# Reading mutations in a minibinder against SarZ

The target is the HTH-type transcriptional regulator SarZ, from an unclassified Alteromonas.

Target sequence: MTLDEMLAYRVAMLSGNLSESLYSVYAPYDLTMPQWRIMATLGTLQNKESNKESKKDCIVSMTAKQLVKATRLDKVTVTRALQQMERHRLIDKRQDTSDGRAVNVSLSITGQNVYLKILPNVIRWQEEKLASITDSEYQIFLKVIDKLTS

Starting binder sequence: SEDEIGRAIIRILQPILQKWMEQGGGPSLEALEAMRKIIEEALEKYKDPSNQRTLRQLLSYVNFAIEFKKNQ

Backbone model:
């Protein structure tokens, strides 16, 4: 069995190729890959909360530990990215009132605006990636991914 | 039908992209509400799973953008 026949290698190559291709979408906004992952994590969560029947008063925030887990990035990388994003006013940090040790990170108004500028281009990028793939192929692919990640 | 789907997607996405590029503030609340109506009508018309998925992503985006604009 060659390396190209190994499942884990093939998945890693696909993931790398997609991530590299996506770089062109957020690079015009002076974001690094770690910064985009953090922004997308917070923005996706905020978007889901805004679409719930429950009230929109819910403040969407995550601790650095939760961001490390969600982004699959190491702690040093996340810490450095958060420092740069704070410097550019893309995030707000707030002390957790119920746990004085925890710091909650949320997108600032500026950060939410940048996310809203990028997201339509991400949707377009995904439509372009899927253009040569039939709906049947895509549904089977998603089912296989789900089976392999459960 | 593919031509109709393409026109619906372009009709929704093009104004969003253009307004963000031109003004930095994005589409107006009025424009976003009009886009939401177009997406909701498209969801009723284009029932195949691929179109439903894309239109629901666009609807979710537009709803988020509306809430963002209302809170400015």
């Amino acid at each position: 069995m060659t390396l190209d026949e190994m499942l884990a290698y093939r998945v890693a190559m696909l993931s790398g190729n997609l991530s590299e291709s996506l770089y062109s979408v957020y690079a015009p906004y002076d974001l690094t890959m770690p910064q985009w992952r953090i922004m997308a994590t917070l923005g996706t969560l905020q978007n889901k909360e805004s679409n719930k029947e429950s009230k929109k008063d819910c403040i969407v925030s995550m601790t650095a530990k939760q961001l490390v887990k969600a982004t699959r990035l190491d702690k040093v990388t996340v810490t450095r990215a958060l420092q740069q994003m704070e410097r550019h006013r893309l995030i707000d940090k707030r002390q957790d009132t119920s746990d004085g040790r925890a710091v909650n990170v949320s997108l600032s108004i500026t950060g939410q605006n940048v996310y809203l500028k990028i997201l339509p281009n991400v949707i377009r990028w995904q439509e372009e990636k899927l253009a040569s793939i039939t709906d049947s192929e895509y549904q089977i692919f998603l089912k296989v991914i789900d089976k392999l990640t459960s | 039908s593919e031509d109709e789907i393409g026109r619906a997607i372009i009709r929704i996405l093009q104004p969003i992209l253009q307004k963000w590029m031109e003004q930095g503030g994005g589409p107006s609340l009025e424009a976003l509400e009009a886009m939401r109506k177009i997406i909701e009508e498209a969801l009723e018309k284009y029932k195949d799973p691929s179109n439903q998925r894309t239109l629901r992503q666009l609807l979710s985006y537009v709803n988020f953008a509306i809430e963002f604009k209302k809170n400015q």

Nothing here is measured in a laboratory: structures and binding outcomes alike are computed.

## I16Y, E67N and F68W

What happens when the starting binder takes I16Y in helix 1, plus E67N and F68W in helix 3? Predicted binding is much weaker, so the start remains the working design.

Originally, binder Ile16 rests on target Pro120, Glu67 grazes target Ser50 and Lys56, and Phe68 lies against target Ile109, Gln112, Asn113 and Leu116. The larger rings may not fit, but the variant cannot be placed reliably, and no single mutation can be blamed.

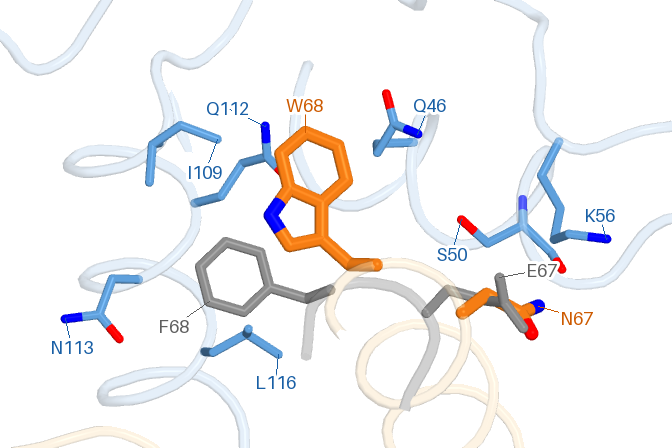
F68W and E67N near target Ser50, Lys56, Ile109 and Leu116, with old side chains gray, new ones orange and target residues blue. Each close-up shows one of several predicted models, with close polar atoms joined by dashes; the discussion ignores those that don't recur across predictions.

## G24N, L58V and F64L

How about G24N in a loop, with L58V and F64L in helix 3? This variant is predicted to bind far more weakly and is set aside.

Binder Gly24 only brushes target Lys117, but Leu58 meets target Ile123, and Phe64 covers target Gln46, Asn47, Tyr115 and Leu116. Shrinking two hydrophobic side chains plausibly loosens the fit, though the new arrangement is uncertain.

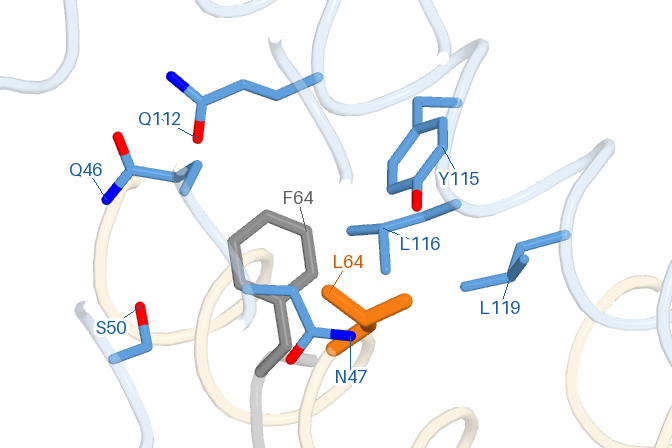
F64L among target Gln46, Asn47, Tyr115 and Leu116.

## Q14I

Does Q14I in helix 1 matter? It is predicted to bind much more tightly and becomes the working design.

Binder Gln14 has no lasting partner, whereas isoleucine nestles against target Ile123 and Arg124, probably burying nonpolar surface. Elsewhere, binder Met21 gains target Leu116 and binder Pro49 gains target Asp135, while binder Trp20 leaves target Leu116 and Lys117.

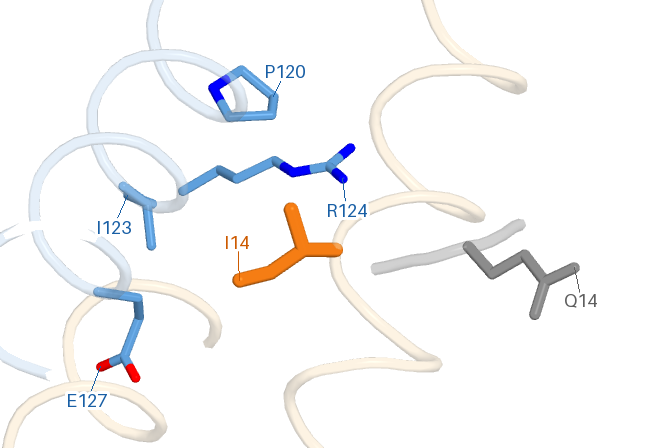
Q14I beside target Pro120, Ile123, Arg124 and Glu127.

## I14V

What does I14V, one carbon smaller, do? Predicted binding is weaker, so isoleucine stays.

Valine touches target Pro120 in place of Ile123 and Arg124. Both side chains are hydrophobic and branched, which suggests that reach matters too.

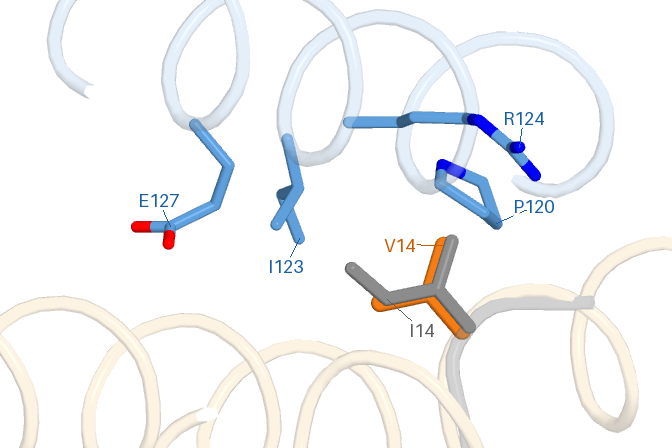
I14V with target Pro120, Ile123 and Arg124.

## I14R, Q57M and F68E

Where do I14R, Q57M and F68E lead? Together they are predicted to be very harmful, and none is kept.

In the working design, binder Ile14 and Gln57 (helix 3) both touch target Ile123, and binder Phe68 covers the patch around target Ile109. The variant has no trustworthy pose, perhaps because charges replace two hydrophobic contacts.

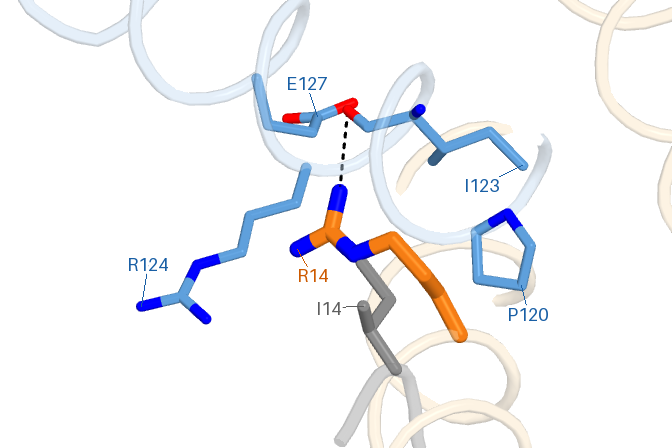
I14R near target Ile123, Arg124 and Glu127.

## M21E, A65E and F68E

And three glutamates, M21E in helix 1 with A65E and F68E in helix 3? The variant is predicted to bind much more weakly and is dropped.

Binder Met21 and Phe68 both lean on target Leu116, which binder Ala65 just reaches. Surrounding a leucine with carboxylates is probably costly, though no dependable structure confirms this.

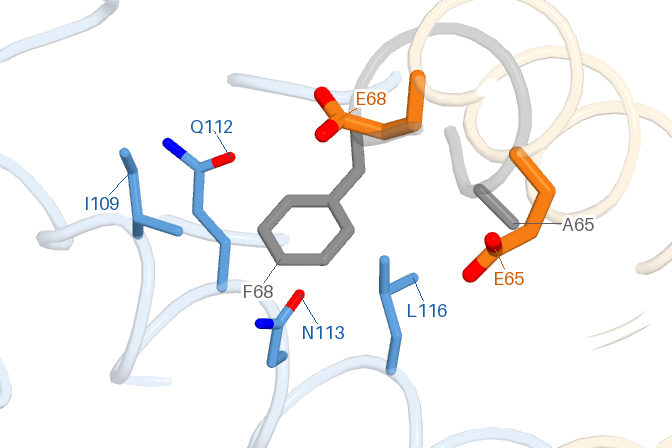
F68E and A65E facing target Ile109, Gln112, Asn113 and Leu116.

## Q18V, Q57W and F68E

What follows from Q18V in helix 1, combined with Q57W and F68E? Predicted binding is far weaker, and the working design stands.

Binder Val18 keeps target Pro120 and adds Arg124, but loses glutamine's hydrogen bond to target Asn121. Binder Trp57 reaches target Gln126 as well as Ile123. Binder Glu68 holds target Gln112 and Leu116 but loses Ile109 and Asn113, and binder Pro49 leaves target Asp135. The missing ring is a suspect, although this step does not isolate it.

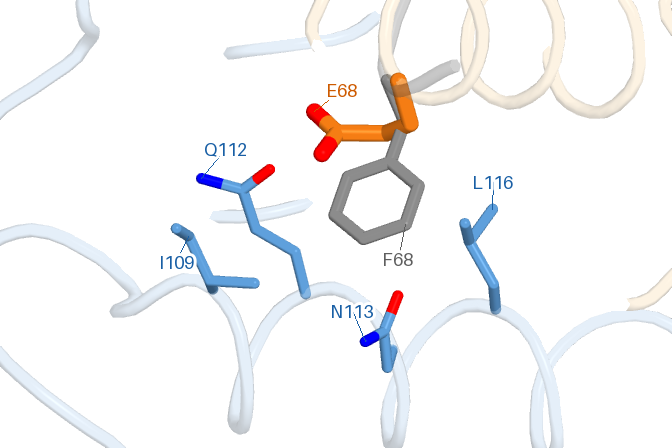
F68E beside target Ile109, Gln112, Asn113 and Leu116.

## N63G

What is the effect of N63G in helix 3? It is predicted to be very harmful, so asparagine remains.

Binder Asn63 lies against target Asn51 and hydrogen bonds to it. Glycine does neither and may also loosen the helix. New contacts elsewhere, including a salt bridge from binder Arg7 to target Glu127, evidently do not compensate.

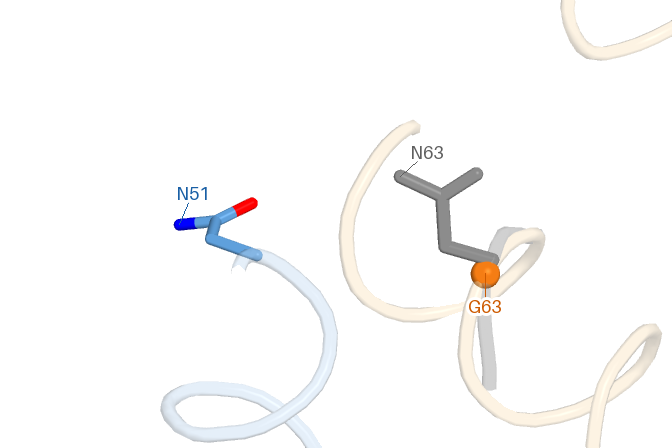
N63G opposite target Asn51.

## D48N

Does the loop mutation D48N change anything? It is predicted to be harmless but brings no clear gain, and is not carried forward.

Binder Asp48 sits near the like charge of target Asp135, which neutral asparagine merely skims. Any repulsion relieved here is probably minor.

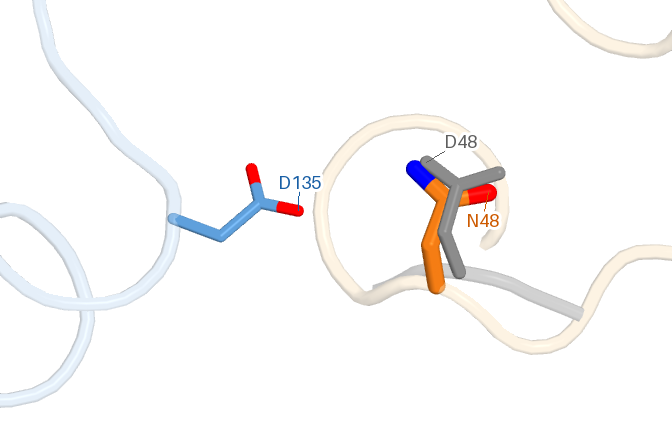
D48N next to target Asp135.

## Q57E

How does Q57E, a change of charge at similar size, fare? Predicted binding is much weaker, and glutamine stays.

Binder Gln57 rests on target Ile123, while the variant finds no reliable placement. A charge may be hard to accommodate against that nonpolar side chain.

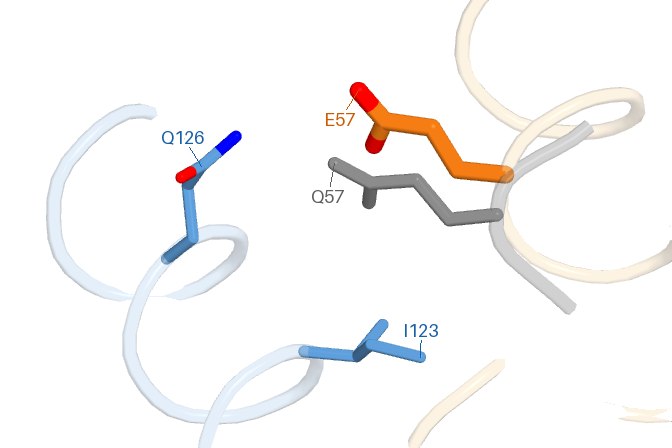
Q57E near target Ile123 and Gln126.

## R53Q

What about R53Q in helix 3? This variant is predicted to bind far more weakly, so arginine is retained.

Binder Arg53 lies against target Tyr138. Its long, positive side chain may suit both that ring and the nearby target Asp135, but glutamine's contacts are too uncertain to compare.

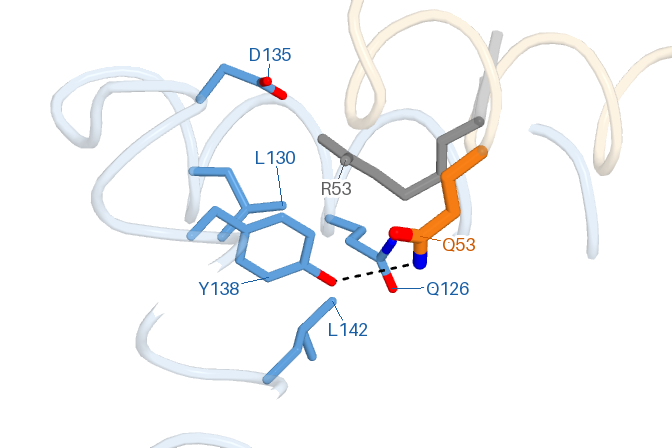
R53Q with target Leu130, Asp135 and Tyr138.

## G24E

What comes of G24E in the loop? It is predicted to be helpful and joins the working design.

Neither residue touches the target steadily, so direct contacts do not explain the result. Elsewhere, binder Glu22 gains a hydrogen bond to target Tyr29, and binder Ser60 gains bonds to target Asn47 and Asn51. Binder Asp48, Gln57 and Phe64 part from target Asp135, Ile123 and Gln112, respectively. The binder may be settling a little differently.

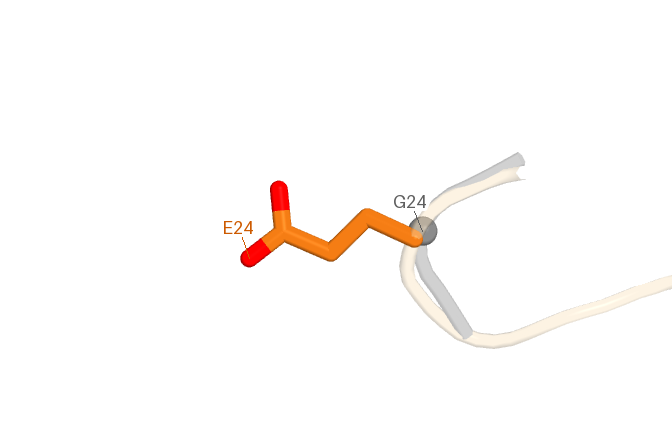
G24E, with no target residue close enough to draw.

## L58E

How does the interface respond to L58E? Predicted binding is far weaker, and leucine stays.

Binder Leu58 makes a hydrophobic contact with target Ile123. Burying a carboxylate there would probably cost it its surrounding water, though the variant gives no credible pose to inspect.

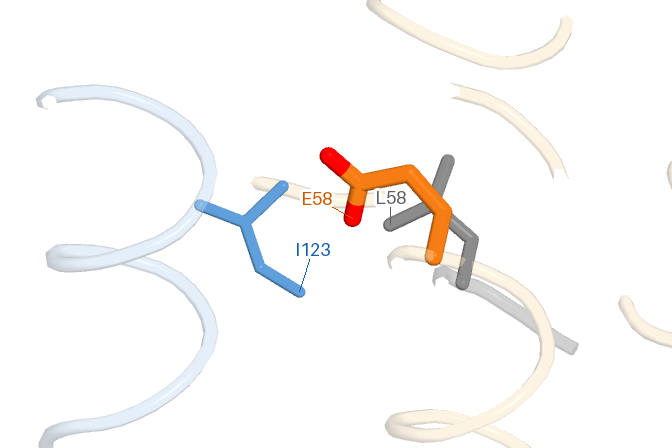
L58E against target Ile123.

## I14D

What if I14D brings an acid to helix 1? The mutation is predicted to be very harmful and is not adopted.

Packing against target Arg124 gives way to a salt bridge with it. Binder Ile9 and Leu13 gain contacts, but binder Gln18 loses its bond to target Asn121, and binder Met21 leaves target Leu116 and Lys117. The charge pair seems a poor substitute for nonpolar contact.

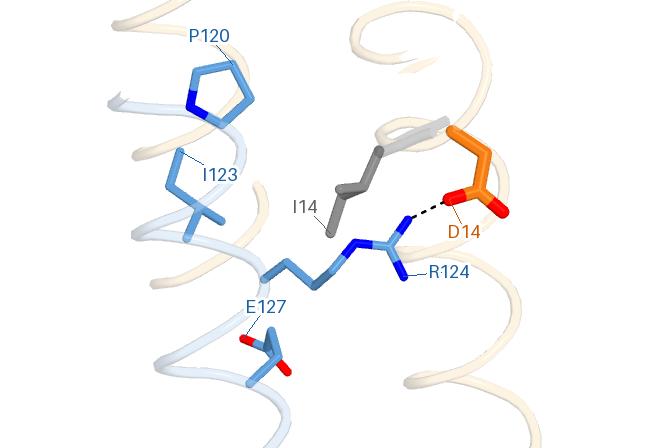
I14D near target Pro120, Arg124 and Glu127.

## I14E

And the longer acid, I14E? It too is predicted to bind much more weakly than the working design, which keeps isoleucine.

Glutamate pairs with target Arg124 but also approaches the negative target Glu127, and the bond from binder Glu22 to target Tyr29 is among the contacts lost. Both acids suggest that this site prefers a hydrophobic partner despite its arginine.

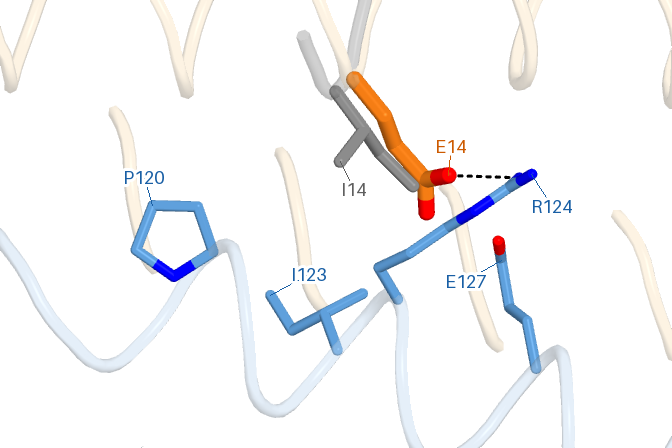
I14E alongside target Ile123, Arg124 and Glu127.

## Y61L, F64Y and A65M

What do Y61L, F64Y and A65M do together in helix 3? Predicted binding is stronger, and all three enter the working design.

Binder Leu61 keeps target Leu119 and Pro120, giving up tyrosine's packing on target Leu116 and its hydrogen bond to that backbone. Binder Met65 now presses on the same leucine, which alanine hardly reaches. Binder Tyr64 retains the ring's contacts and adds a hydrogen bond to target Gln112, while binder Thr54 loses its packing with target Glu127. The mutations may complement one another, and the credit belongs to the set.

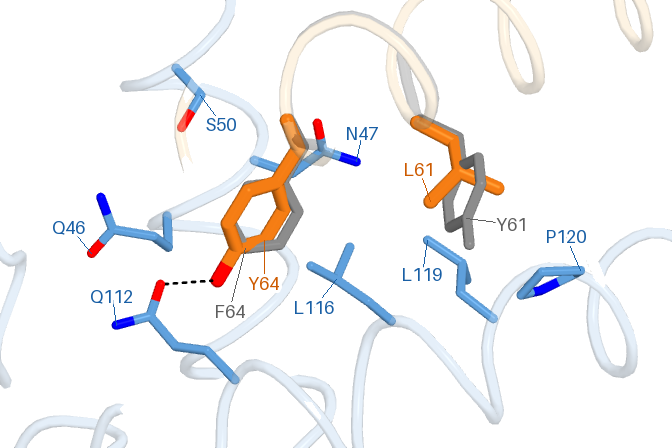
F64Y and Y61L with target Gln46, Gln112, Leu116, Leu119 and Pro120.

## F68I

What happens with F68I, one hydrophobic residue for another? The variant is predicted to bind far more weakly, so phenylalanine remains.

Isoleucine touches target Gln112 and Leu116 but misses Ile109 and Asn113. Spanning this patch appears to take the breadth of the phenyl ring.

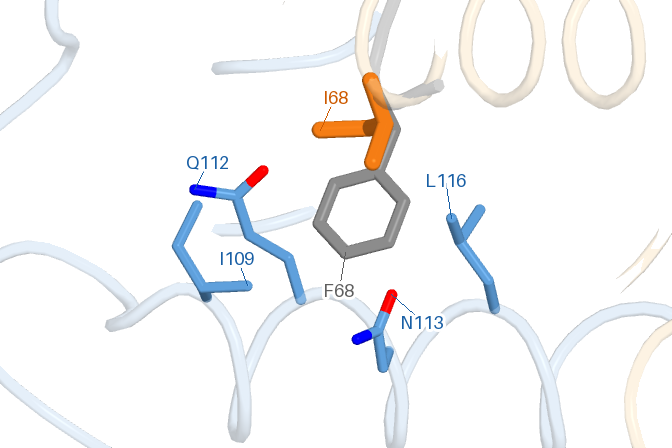
F68I among target Ile109, Gln112, Asn113 and Leu116.

## F68N

How does the polar alternative, F68N, compare? It is predicted to be very harmful and is left out.

Asparagine hydrogen bonds to target Asn113 and still meets Leu116, but loses Ile109 and Gln112. Neither that bond nor renewed packing of binder Thr54 on target Glu127 seems to replace the ring.

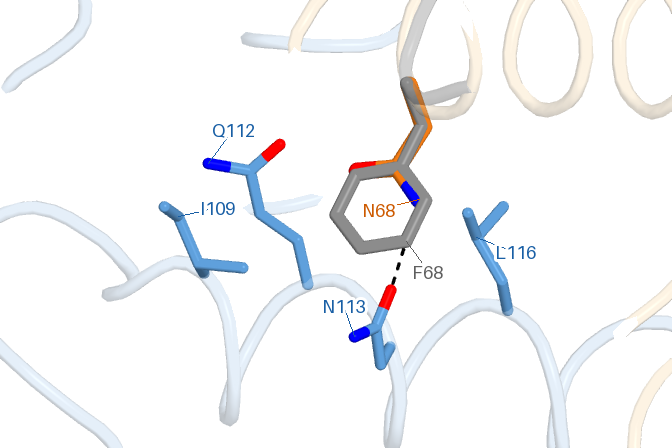
F68N facing target Ile109, Gln112, Asn113 and Leu116.

## I14Q, L61Y and Y64F

What if I14Q, L61Y and Y64F restore three starting residues? Predicted binding is weaker, and the working design is unchanged.

Binder Gln14 hydrogen bonds to target Arg124 and Glu127, replacing isoleucine's packing on Pro120 and Arg124. Binder Tyr61 regains its bond to the backbone of target Leu116, while binder Phe64 and Thr54 lack the bonds to target Gln112 and Glu127, respectively. Losing isoleucine plausibly contributes, but this step cannot separate the three.

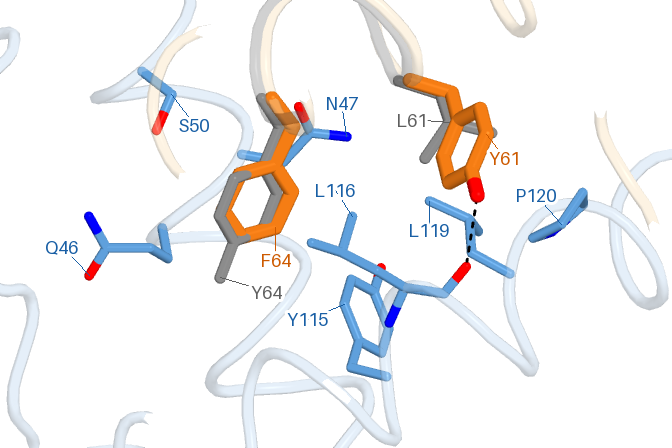
Y64F and L61Y near target Gln46, Tyr115, Leu116 and Pro120.

## What SarZ wants from a binder

The best design in the series carries Q14I, G24E, Y61L, F64Y and A65M, and is predicted to bind far more tightly than the start.

Its sequence: SEDEIGRAIIRILIPILQKWMEQEGGPSLEALEAMRKIIEEALEKYKDPSNQRTLRQLLSLVNYMIEFKKNQ

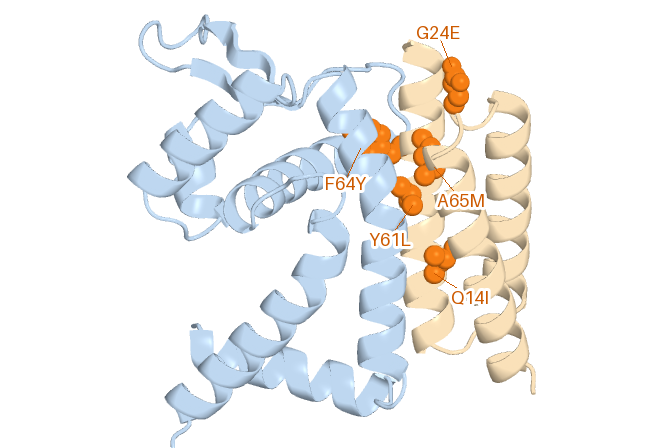
The whole final complex, with the target pale blue, the binder pale orange and side chains that differ from the start as orange spheres.

The predictions favor hydrophobic coverage of the target's helical surface from Ile109 to Arg124. On the binder, that means isoleucine at 14 against target Pro120 and Arg124, leucine at 58 against target Ile123, and phenylalanine at 68 across target Ile109, Gln112, Asn113 and Leu116. Binder Leu61, Tyr64 and Met65 are favored as a group.

Around this core, they favor binder Asn63 for its hydrogen bond to target Asn51, and binder Arg53, which in the final model meets target Tyr138 and forms a salt bridge with target Asp135. Glutamate at binder position 24 is also preferred, apparently indirectly.

They disfavor acids at binder positions 14, 57 and 58, glycine at 63, glutamine at 53, and smaller side chains at 14 or 68. At those last two positions, a new salt bridge or hydrogen bond is not predicted to repay the loss of a well-fitted nonpolar side chain.